A nanobody against a DNA polymerase III alpha C-terminal domain

The target, a DNA polymerase III subunit alpha C-terminal domain-containing protein from unclassified Candidatus Omnitrophota, has this sequence: MDEVQSRFTRAISIDLQTAGLEIDTLKQIQQILVNHRGKTPVYINFRDHQGKAAVINSGDRFRVVASDTLMLELEKIAGENSVKIT

Our starting nanobody is: QVQLQESGGGLVQAGGSLRLSCVASGRISSGSLDVWFRQAPGKERKFVAAIVGTLTIDAESVKGRFTISRDNAKNTVHLQMNSLKPEDTAVYYCHSLDFYTFEHYWGKGTQVTVSS

Predicted complex (target, then binder):
Amino acid sequence: MDEVQSRFTRAISIDLQTAGLEIDTLKQIQQILVNHRGKTPVYINFRDHQGKAAVINSGDRFRVVASDTLMLELEKIAGENSVKIT
Amino acid sequence: QVQLQESGGGLVQAGGSLRLSCVASGRISSGSLDVWFRQAPGKERKFVAAIVGTLTIDAESVKGRFTISRDNAKNTVHLQMNSLKPEDTAVYYCHSLDFYTFEHYWGKGTQVTVSS
């Protein structure tokens, strides 16, 4: 399951709400990504309560293995349904 | 390597205004999160405002009074501070997080003192 999902995944997108955003949350996300290095790029979407968004590409240096473990770890920090595969 | 330098601090009367600037010596990409923090003597450093792309985030204590903005042509982030109160007295630090490299850059700080 995880191996097949990783082979077809073009990117992982993390949605972060700007309300209550803390630098410690970003540091935790960074550490999780570093612990799961691989080939799948990561995008971070910052959203406000009105739905306005800014998208940041984490670049080639922070590519990950798109596994269920990674998705669960990220969702613990960024919230339920905050991590999507595209 | 990015180096940040704050300016625009000083002494101001309560109710007054100041405009802080944070100039980067290297490239600030559109993919960075730029933040103003402040630290009063003996207190922890506290979030004030942040900008990422076109989105701004304000701490509740400064909402409606402070405005963060970015001038990409000048590699500069600004903090417009209006209706200043004595409790705004602090050293103000700019901070940039580069999401491409996950590198953190800090300025050395600029003192803001608001007298009653």
């Amino acid at each position: 399951m995880d191996e097949v999902q990783s082979r077809f995944t073009r990117a992982i997108s993390i949605d972060l709400q700007t309300a209550g955003l803390e630098i410690d949350t970003l540091k935790q996300i960074q550490q999780i990504l570093v612990n799961h290095r691989g080939k799948t790029p990561v995008y971070i979407n910052f959203r406000d309560h009105q739905g306005k968004a800014a998208v940041i590409n984490s670049g080639d240096r922070f590519r990950v293995v798109a596994s269920d473990t990674l998705m669960l770890e990220l969702e613990k920090i960024a919230g339920e349904n905050s991590v999507k595969i595209t | 390597q990015v180096q940040l330098q704050e300016s625009g601090g000083g002494l101001v009367q309560a109710g007054g205004s100041l405009r802080l600037s944070c100039v980067a010596s290297g490239r600030i990409s559109s993919g960075s999160l730029d933040v103003w923090f402040r630290q009063a003597p003996g207190k922890e450093r506290k979030f004030v405002a942040a900008i990422v792309g076109t989105l701004t985030i304000d701490a509740e204590s400064v909402k409606g009074r402070f405005t963060i903005s970015r001038d990409n042509a000048k590699n500069t982030v600004h903090l417009q501070m209006n209706s200043l109160k004595p409790e705004d007295t602090a050293v103000y630090y700019c901070h940039s997080l580069d999401f491409y490299t996950f590198e953190h850059y800090w300025g050395k700080g600029t003192q803001v003192t608001v007298s009653s």

The site spans a helix bearing target Ile23, Leu26 and Gln30, strands bearing Ile44, Phe46 and Ile56, and a loop around Gly59. The binder sets Val52 and Leu55 of CDR2 and Phe99 of CDR3 against the strands, with Phe102 and His104 along the helix. Numbering is sequential along each chain, not by an antibody scheme.

All the structures and binding effects here are computed, and none is measured. Each variant edits the binder and is compared with the incumbent, the best design so far.

We begin with p.Gly31Tyr + p.Thr54Ser, predicted to make the nanobody bind about as before. The tyrosine reaches target Ile56, where glycine had no steady contact, and serine grazes target Lys52 just as threonine did. Evidently, added contact need not bring a benefit. We keep the starting design.

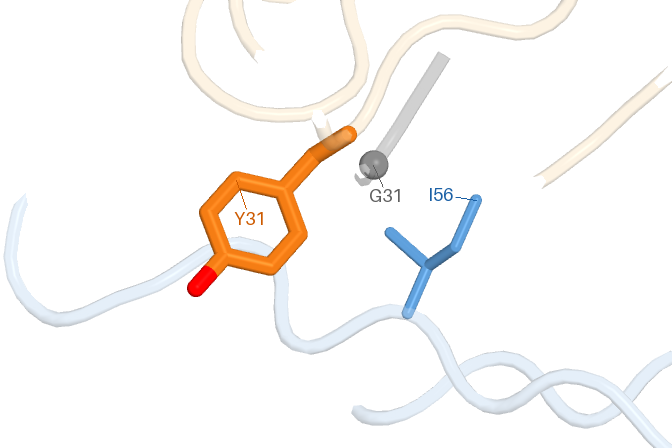
Here is p.Gly31Tyr beside target Ile56, with old side chains gray, new ones orange and target residues blue. These views use one predicted model apiece and draw its polar contacts as dashes; the description keeps to bonds found in a majority of the models.

Next, p.Val52Asn + p.Phe99Val is expected to lower affinity, and the binder has no reliable placement. Both original residues lie against target Phe46 and Ile56. Making one polar and shrinking the other probably leaves that greasy patch poorly covered.

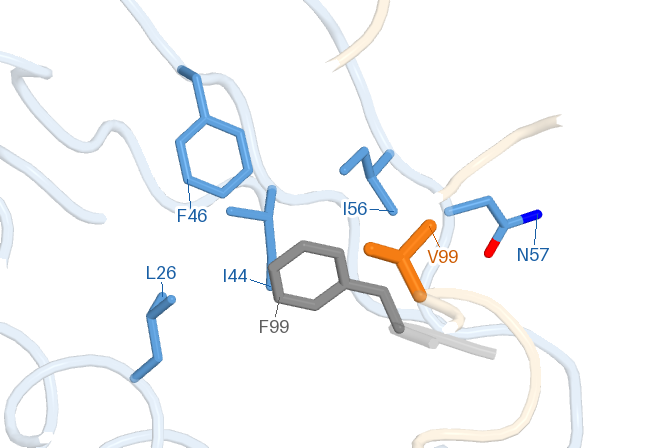
This is p.Phe99Val, overlaid on the incumbent's pose, near target Ile44, Phe46 and Ile56.

What p.Gly31Val + p.Leu33Ile + p.Phe102Val does, in the prediction, is reduce binding, leaving the pose uncertain. In the incumbent, binder Leu33 touches target Leu26, and Phe102 covers target Gln30, Leu33 and Phe62. Valine may be too short to replace that ring, though three edits share the responsibility.

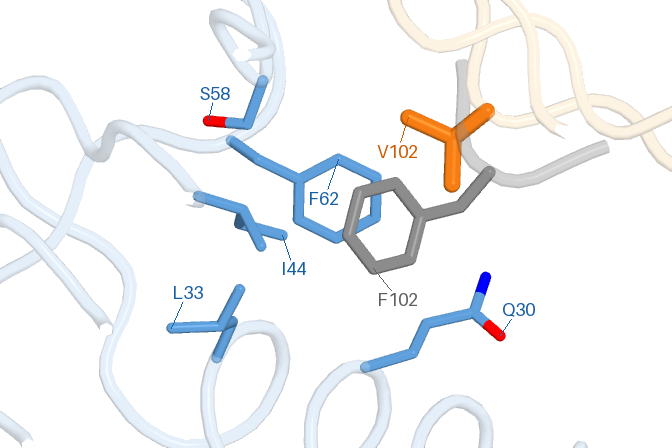
We see p.Phe102Val, overlaid on the incumbent's pose, with target Gln30, Leu33 and Phe62.

With p.Gly31Lys + p.Val52Leu + p.Tyr100Phe, the modelled hold on the target loosens. Leucine might crowd the place where Val52 meets target Phe46 and Ile56, while Tyr100, next to target Gly59, loses only its hydroxyl. Without a trustworthy pose, that remains a guess.

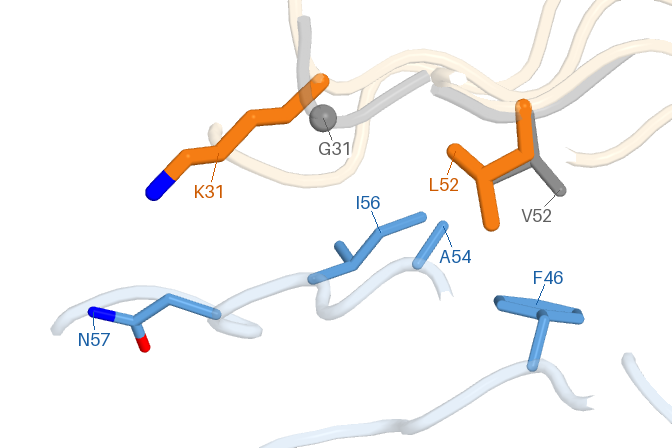
Overlaid on the incumbent's pose, p.Val52Leu + p.Gly31Lys appears beside target Phe46, Ile56 and Asn57.

The way I see it, p.Phe102Trp + p.His104Phe is a large predicted gain for binding. Tryptophan keeps the old contacts, including a backbone hydrogen bond to target Gln30, extends to Leu26, Ile29 and Ile44, and hydrogen-bonds to Ser58. Phe104 adds target Ile23 and Leu26 to the Lys27 contact histidine had. Together, the rings appear to bury more of the helix's hydrophobic face. This becomes the incumbent.

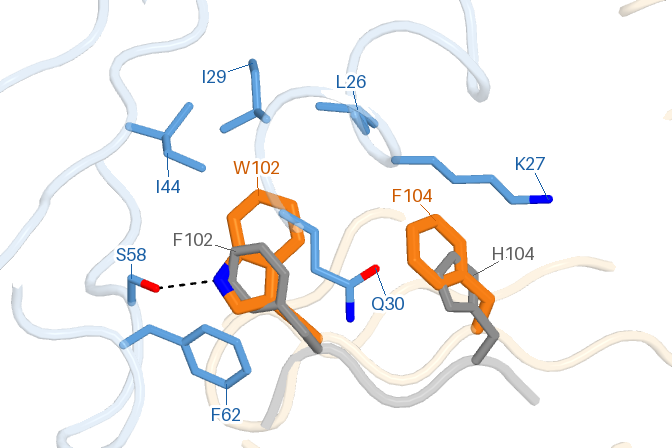
Here p.Phe102Trp + p.His104Phe is drawn with target Leu26, Lys27, Ile29, Gln30 and Ser58.

Introducing p.Gly31Gln + p.Gly53Lys + p.Thr56Leu makes the binder bind better, by computation. Two glycines that only brushed the target give way to residues that lie against its Ile56. Gln31 also hydrogen-bonds to the backbone of target Asn57, and Lys53 to that of Val55, so both seem to satisfy exposed polar groups along the strand. Position 56 of the binder has no steady contact before or after. All three edits carry forward.

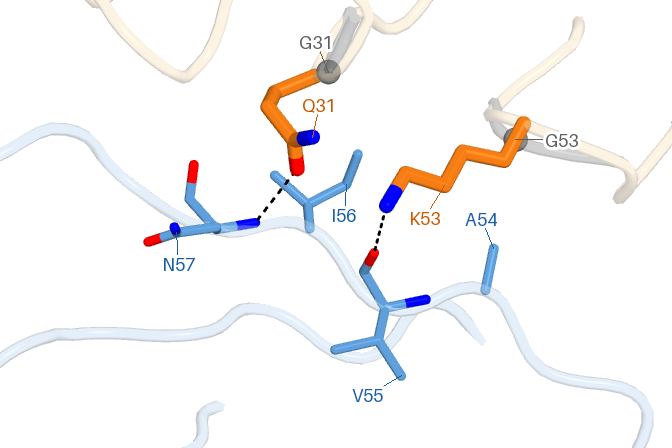
This view shows p.Gly31Gln + p.Gly53Lys along target Ala54, Val55, Ile56 and Asn57.

The combination p.Ser32Phe + p.Leu55Tyr + p.His95Leu is expected to lower affinity. Tyr55 gains a hydrogen bond to the backbone of target Ala53 but gives up leucine's contacts with Phe46 and Asp48. Phe32 loses serine's faint touch on target Ile56, while Leu95 newly reaches Ile23. I suspect uncovering Phe46 outweighs the additions.

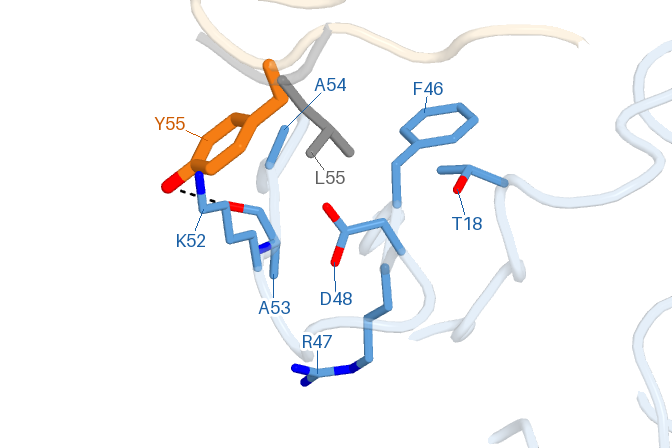
Here is p.Leu55Tyr among target Phe46, Asp48, Lys52, Ala53 and Ala54.

What p.Ser32Gly + p.Ile57Val + p.Phe99Tyr does is sharply reduce predicted binding, with no dependable pose. Phe99 sits among target Leu26, Ile44, Phe46 and Ile56, where a hydroxyl could be costly to bury. Shortening binder Ile57, which rests on target Thr18, or making CDR1 more flexible could also contribute.

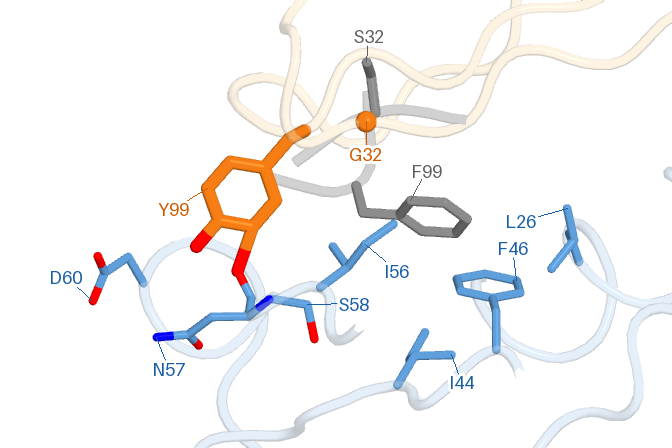
We see p.Phe99Tyr + p.Ser32Gly, overlaid on the incumbent's pose, near target Ile44, Phe46 and Ile56.

With p.Ser32Tyr + p.Trp102Tyr, the computed hold loosens greatly. Tyr102 still hydrogen-bonds to target Ser58, but loses Leu26, Ile29, Leu33, Ile44 and the backbone bond to Gln30. Tyr32 finds no steady partner, and binder Gln31 no longer rests on target Asn57. The Ser58 bond apparently cannot make up for the lost packing.

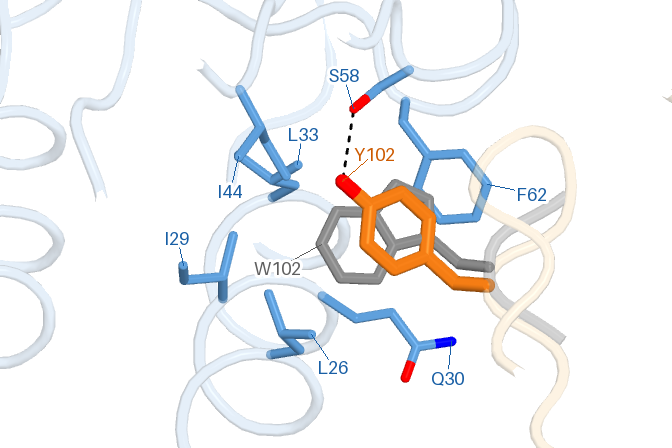
This is p.Trp102Tyr amid target Leu26, Ile29, Gln30, Ile44 and Ser58.

As I read it, p.Phe99Leu + p.Trp102Glu is a large predicted loss, and the binder cannot be placed with confidence. Both rings around target Leu26 and Ile44 disappear, and a carboxylate is probably a poor occupant for such nonpolar surroundings.

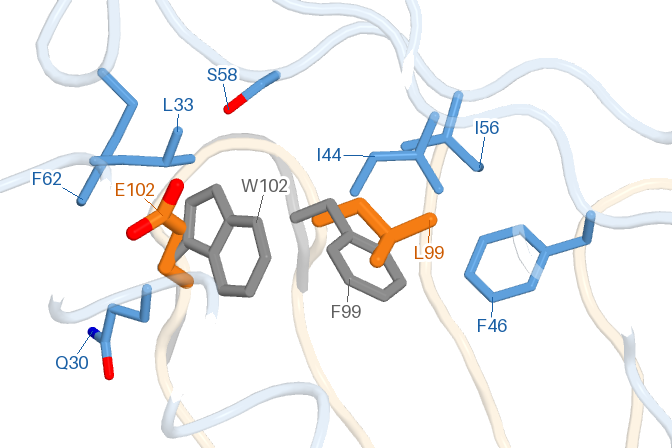
Overlaid on the incumbent's pose, p.Trp102Glu + p.Phe99Leu appears with target Leu33, Ile44, Phe46 and Phe62.

The pair p.Ser30Asp + p.Thr54Ser should, by prediction, make the nanobody bind much the same. Binder position 30 has no steady contact either way, and position 54 again just skims target Lys52. These look like peripheral positions, and the incumbent stays.

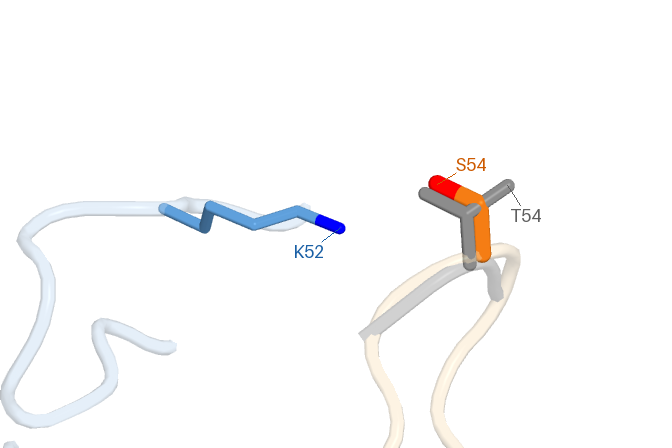
Here p.Thr54Ser is shown next to target Lys52.

Now p.Gln31Asn + p.Tyr100Glu is expected to leave affinity about intact. The shorter amide packs less against target Asn57 but retains the hydrogen bond to its backbone. Glutamate only brushes the Gly59 loop where tyrosine rested, suggesting that this ring is dispensable. Neither edit is kept.

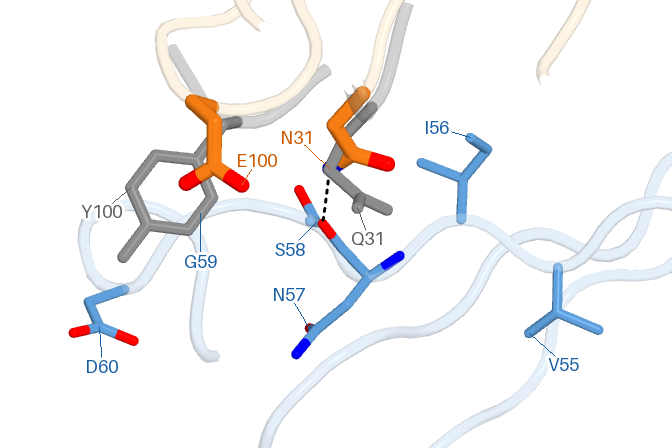
This view shows p.Gln31Asn + p.Tyr100Glu beside target Ile56, Asn57 and Gly59.

What p.Ser32Val + p.Tyr100Gly + p.Thr101Asp does is boost modelled binding. Val32 grazes target Ile56 as serine did, and Gly100 has less contact with Gly59 than tyrosine. Asp101 keeps a light touch on target Phe62 and now approaches Arg61, whose opposite charge might help. These faint contacts do not really explain the gain, but we have a new incumbent.

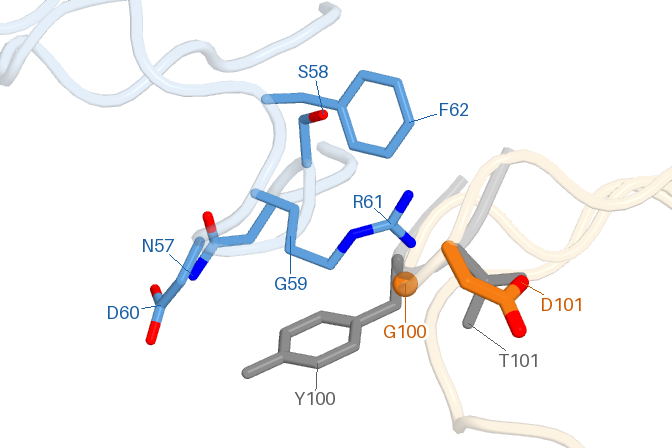
We see p.Tyr100Gly + p.Thr101Asp facing target Gly59, Arg61 and Phe62.

With p.Lys53Ile + p.His95Tyr, the predicted hold loosens. Isoleucine still lies against target Ala54 and Ile56, but its side chain cannot reproduce lysine's hydrogen bond to the Val55 backbone. Tyr95 loses the contact His95 now makes with target Ile23, and binder Gln31 slips off Asn57. Any of these losses could matter.

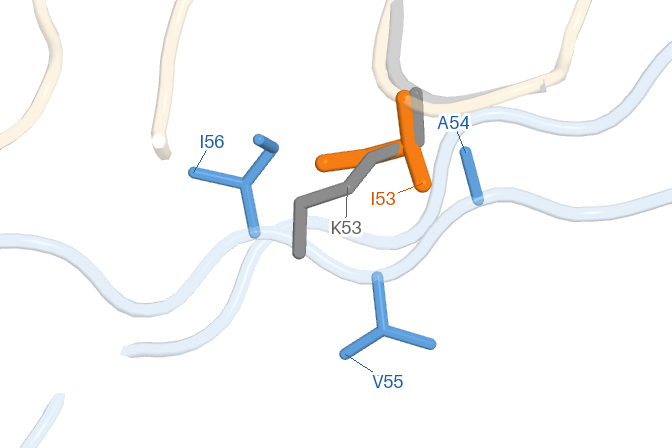
Here is p.Lys53Ile against target Ala54, Val55 and Ile56.

To my eye, p.Lys53Tyr + p.Gly100Leu + p.Phe104Trp is a loss for computed binding. The bond to target Val55 goes again, and Leu100 merely brushes the loop. Trp104 gains target Leu26 and a hydrogen bond to Gln30, but binder Phe99 loses Leu26 and Ile44, and His95 loses Ile23. The bigger ring may be displacing its neighbours.

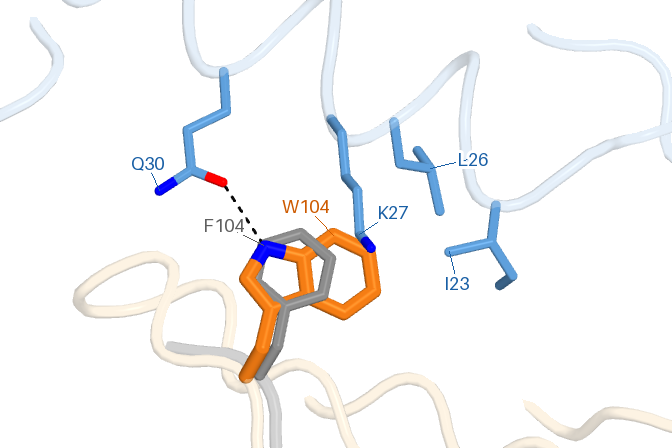
This is p.Phe104Trp with target Ile23, Leu26, Lys27 and Gln30.

Applying p.Leu97Val + p.Gly100Asn is predicted to make the binder bind better. Leucine's packing against target Leu26 becomes a light touch on Ile23 and Leu26, while Asn100 skims Phe62 as well as Gly59. The contacts offer no clear reason, though CDR3 may settle more comfortably. Both edits join the incumbent.

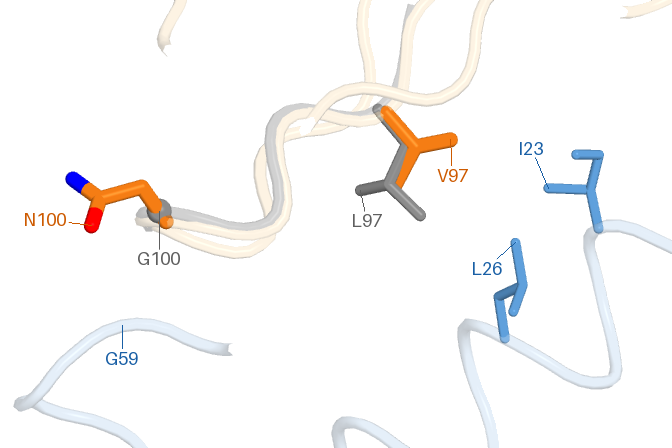
Here p.Leu97Val + p.Gly100Asn is drawn with target Ile23, Leu26 and Gly59.

The set p.Leu55Tyr + p.Ile57Pro + p.Phe99Ile is expected to lower affinity. Positions 55 and 99 both lose target Phe46, Pro57 leaves Thr18, and Ile99 lacks the backbone-to-backbone hydrogen bond Phe99 makes with Gly59. Binder Leu33 picks up Phe46 and framework residues gain contacts, but Lys53 loses its packing. The binder seems to shift into a poorer fit.

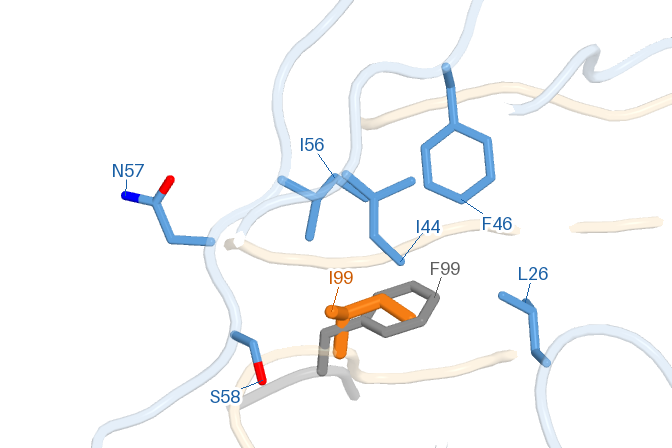
This view shows p.Phe99Ile among target Leu26, Ile44, Phe46 and Ile56.

What p.Gln31Phe + p.Trp102Phe does, basically, is greatly reduce predicted binding. Phe31 keeps glutamine's packing but loses the hydrogen bond to target Asn57. Phe102 falls back to its starting contacts, giving up target Leu26, Ile29, Ile44 and the Ser58 bond. Aromatic character alone appears insufficient here.

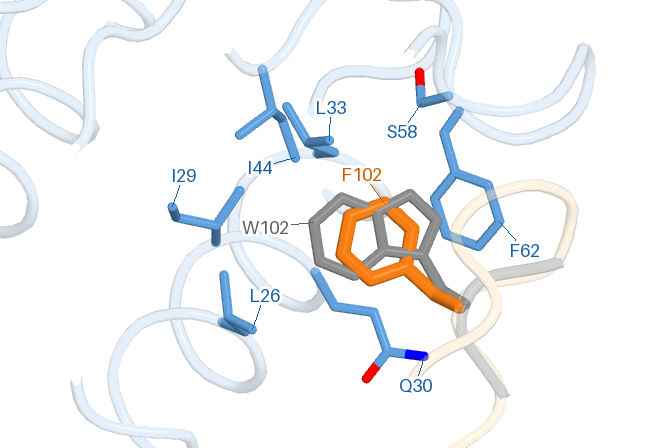
We see p.Trp102Phe with target Leu26, Ile29, Ile44, Ser58 and Phe62.

With p.Leu33Tyr + p.Val52Ala + p.Phe99Arg, the modelled hold loosens drastically, and no credible pose emerges. Arginine would bring a charge to the nonpolar patch around target Phe46, just as alanine withdraws some of valine's cover. Tyrosine also adds bulk where leucine only grazed target Leu26.

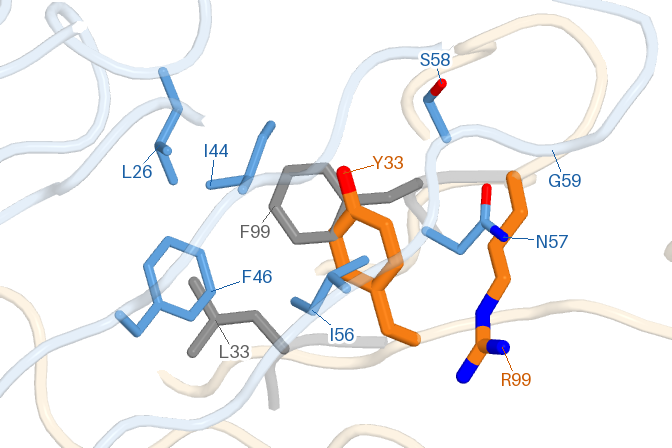
Overlaid on the incumbent's pose, p.Phe99Arg + p.Leu33Tyr appears near target Leu26, Phe46 and Ile56.

The best design overall therefore carries p.Gly31Gln + p.Ser32Val + p.Gly53Lys + p.Thr56Leu + p.Leu97Val + p.Tyr100Asn + p.Thr101Asp + p.Phe102Trp + p.His104Phe. It is predicted to bind far better than the start, with a confidently modelled interface.

Its sequence is: QVQLQESGGGLVQAGGSLRLSCVASGRISSQVLDVWFRQAPGKERKFVAAIVKTLLIDAESVKGRFTISRDNAKNTVHLQMNSLKPEDTAVYYCHSVDFNDWEFYWGKGTQVTVSS

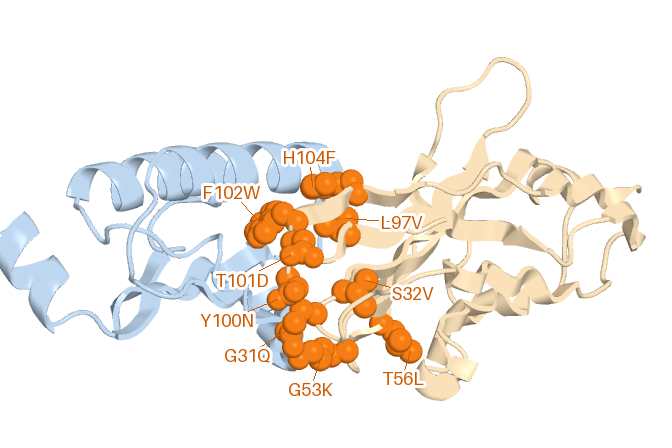
The whole complex shows the target in pale blue, the binder in pale orange and side chains changed from the start as orange spheres.

So what does this target want? Because edits always came in groups, each preference is an inference. Above all, the predictions favor nonpolar coverage from the helix across to the strands: binder Trp102 reaching target Leu26, Ile29 and Ile44 while bonding to Ser58, Phe99 over Ile44, Phe46 and Ile56, and Phe104 along Ile23 and Lys27. Compact, aliphatic Val52 and Leu55 complete the cover on target Phe46.

At the strand's edge, they favor side chains that can hydrogen-bond to the target backbone, with an amide at binder position 31 and lysine at 53. Binder positions 30, 54 and 100 look more forgiving. The predictions argue against smaller or charged residues at 99 and 102, a hydroxyl at 99, resizing Val52, and aromatic rings at 32, 53 or 55. They also warn against any new contact that costs the central hydrophobic packing.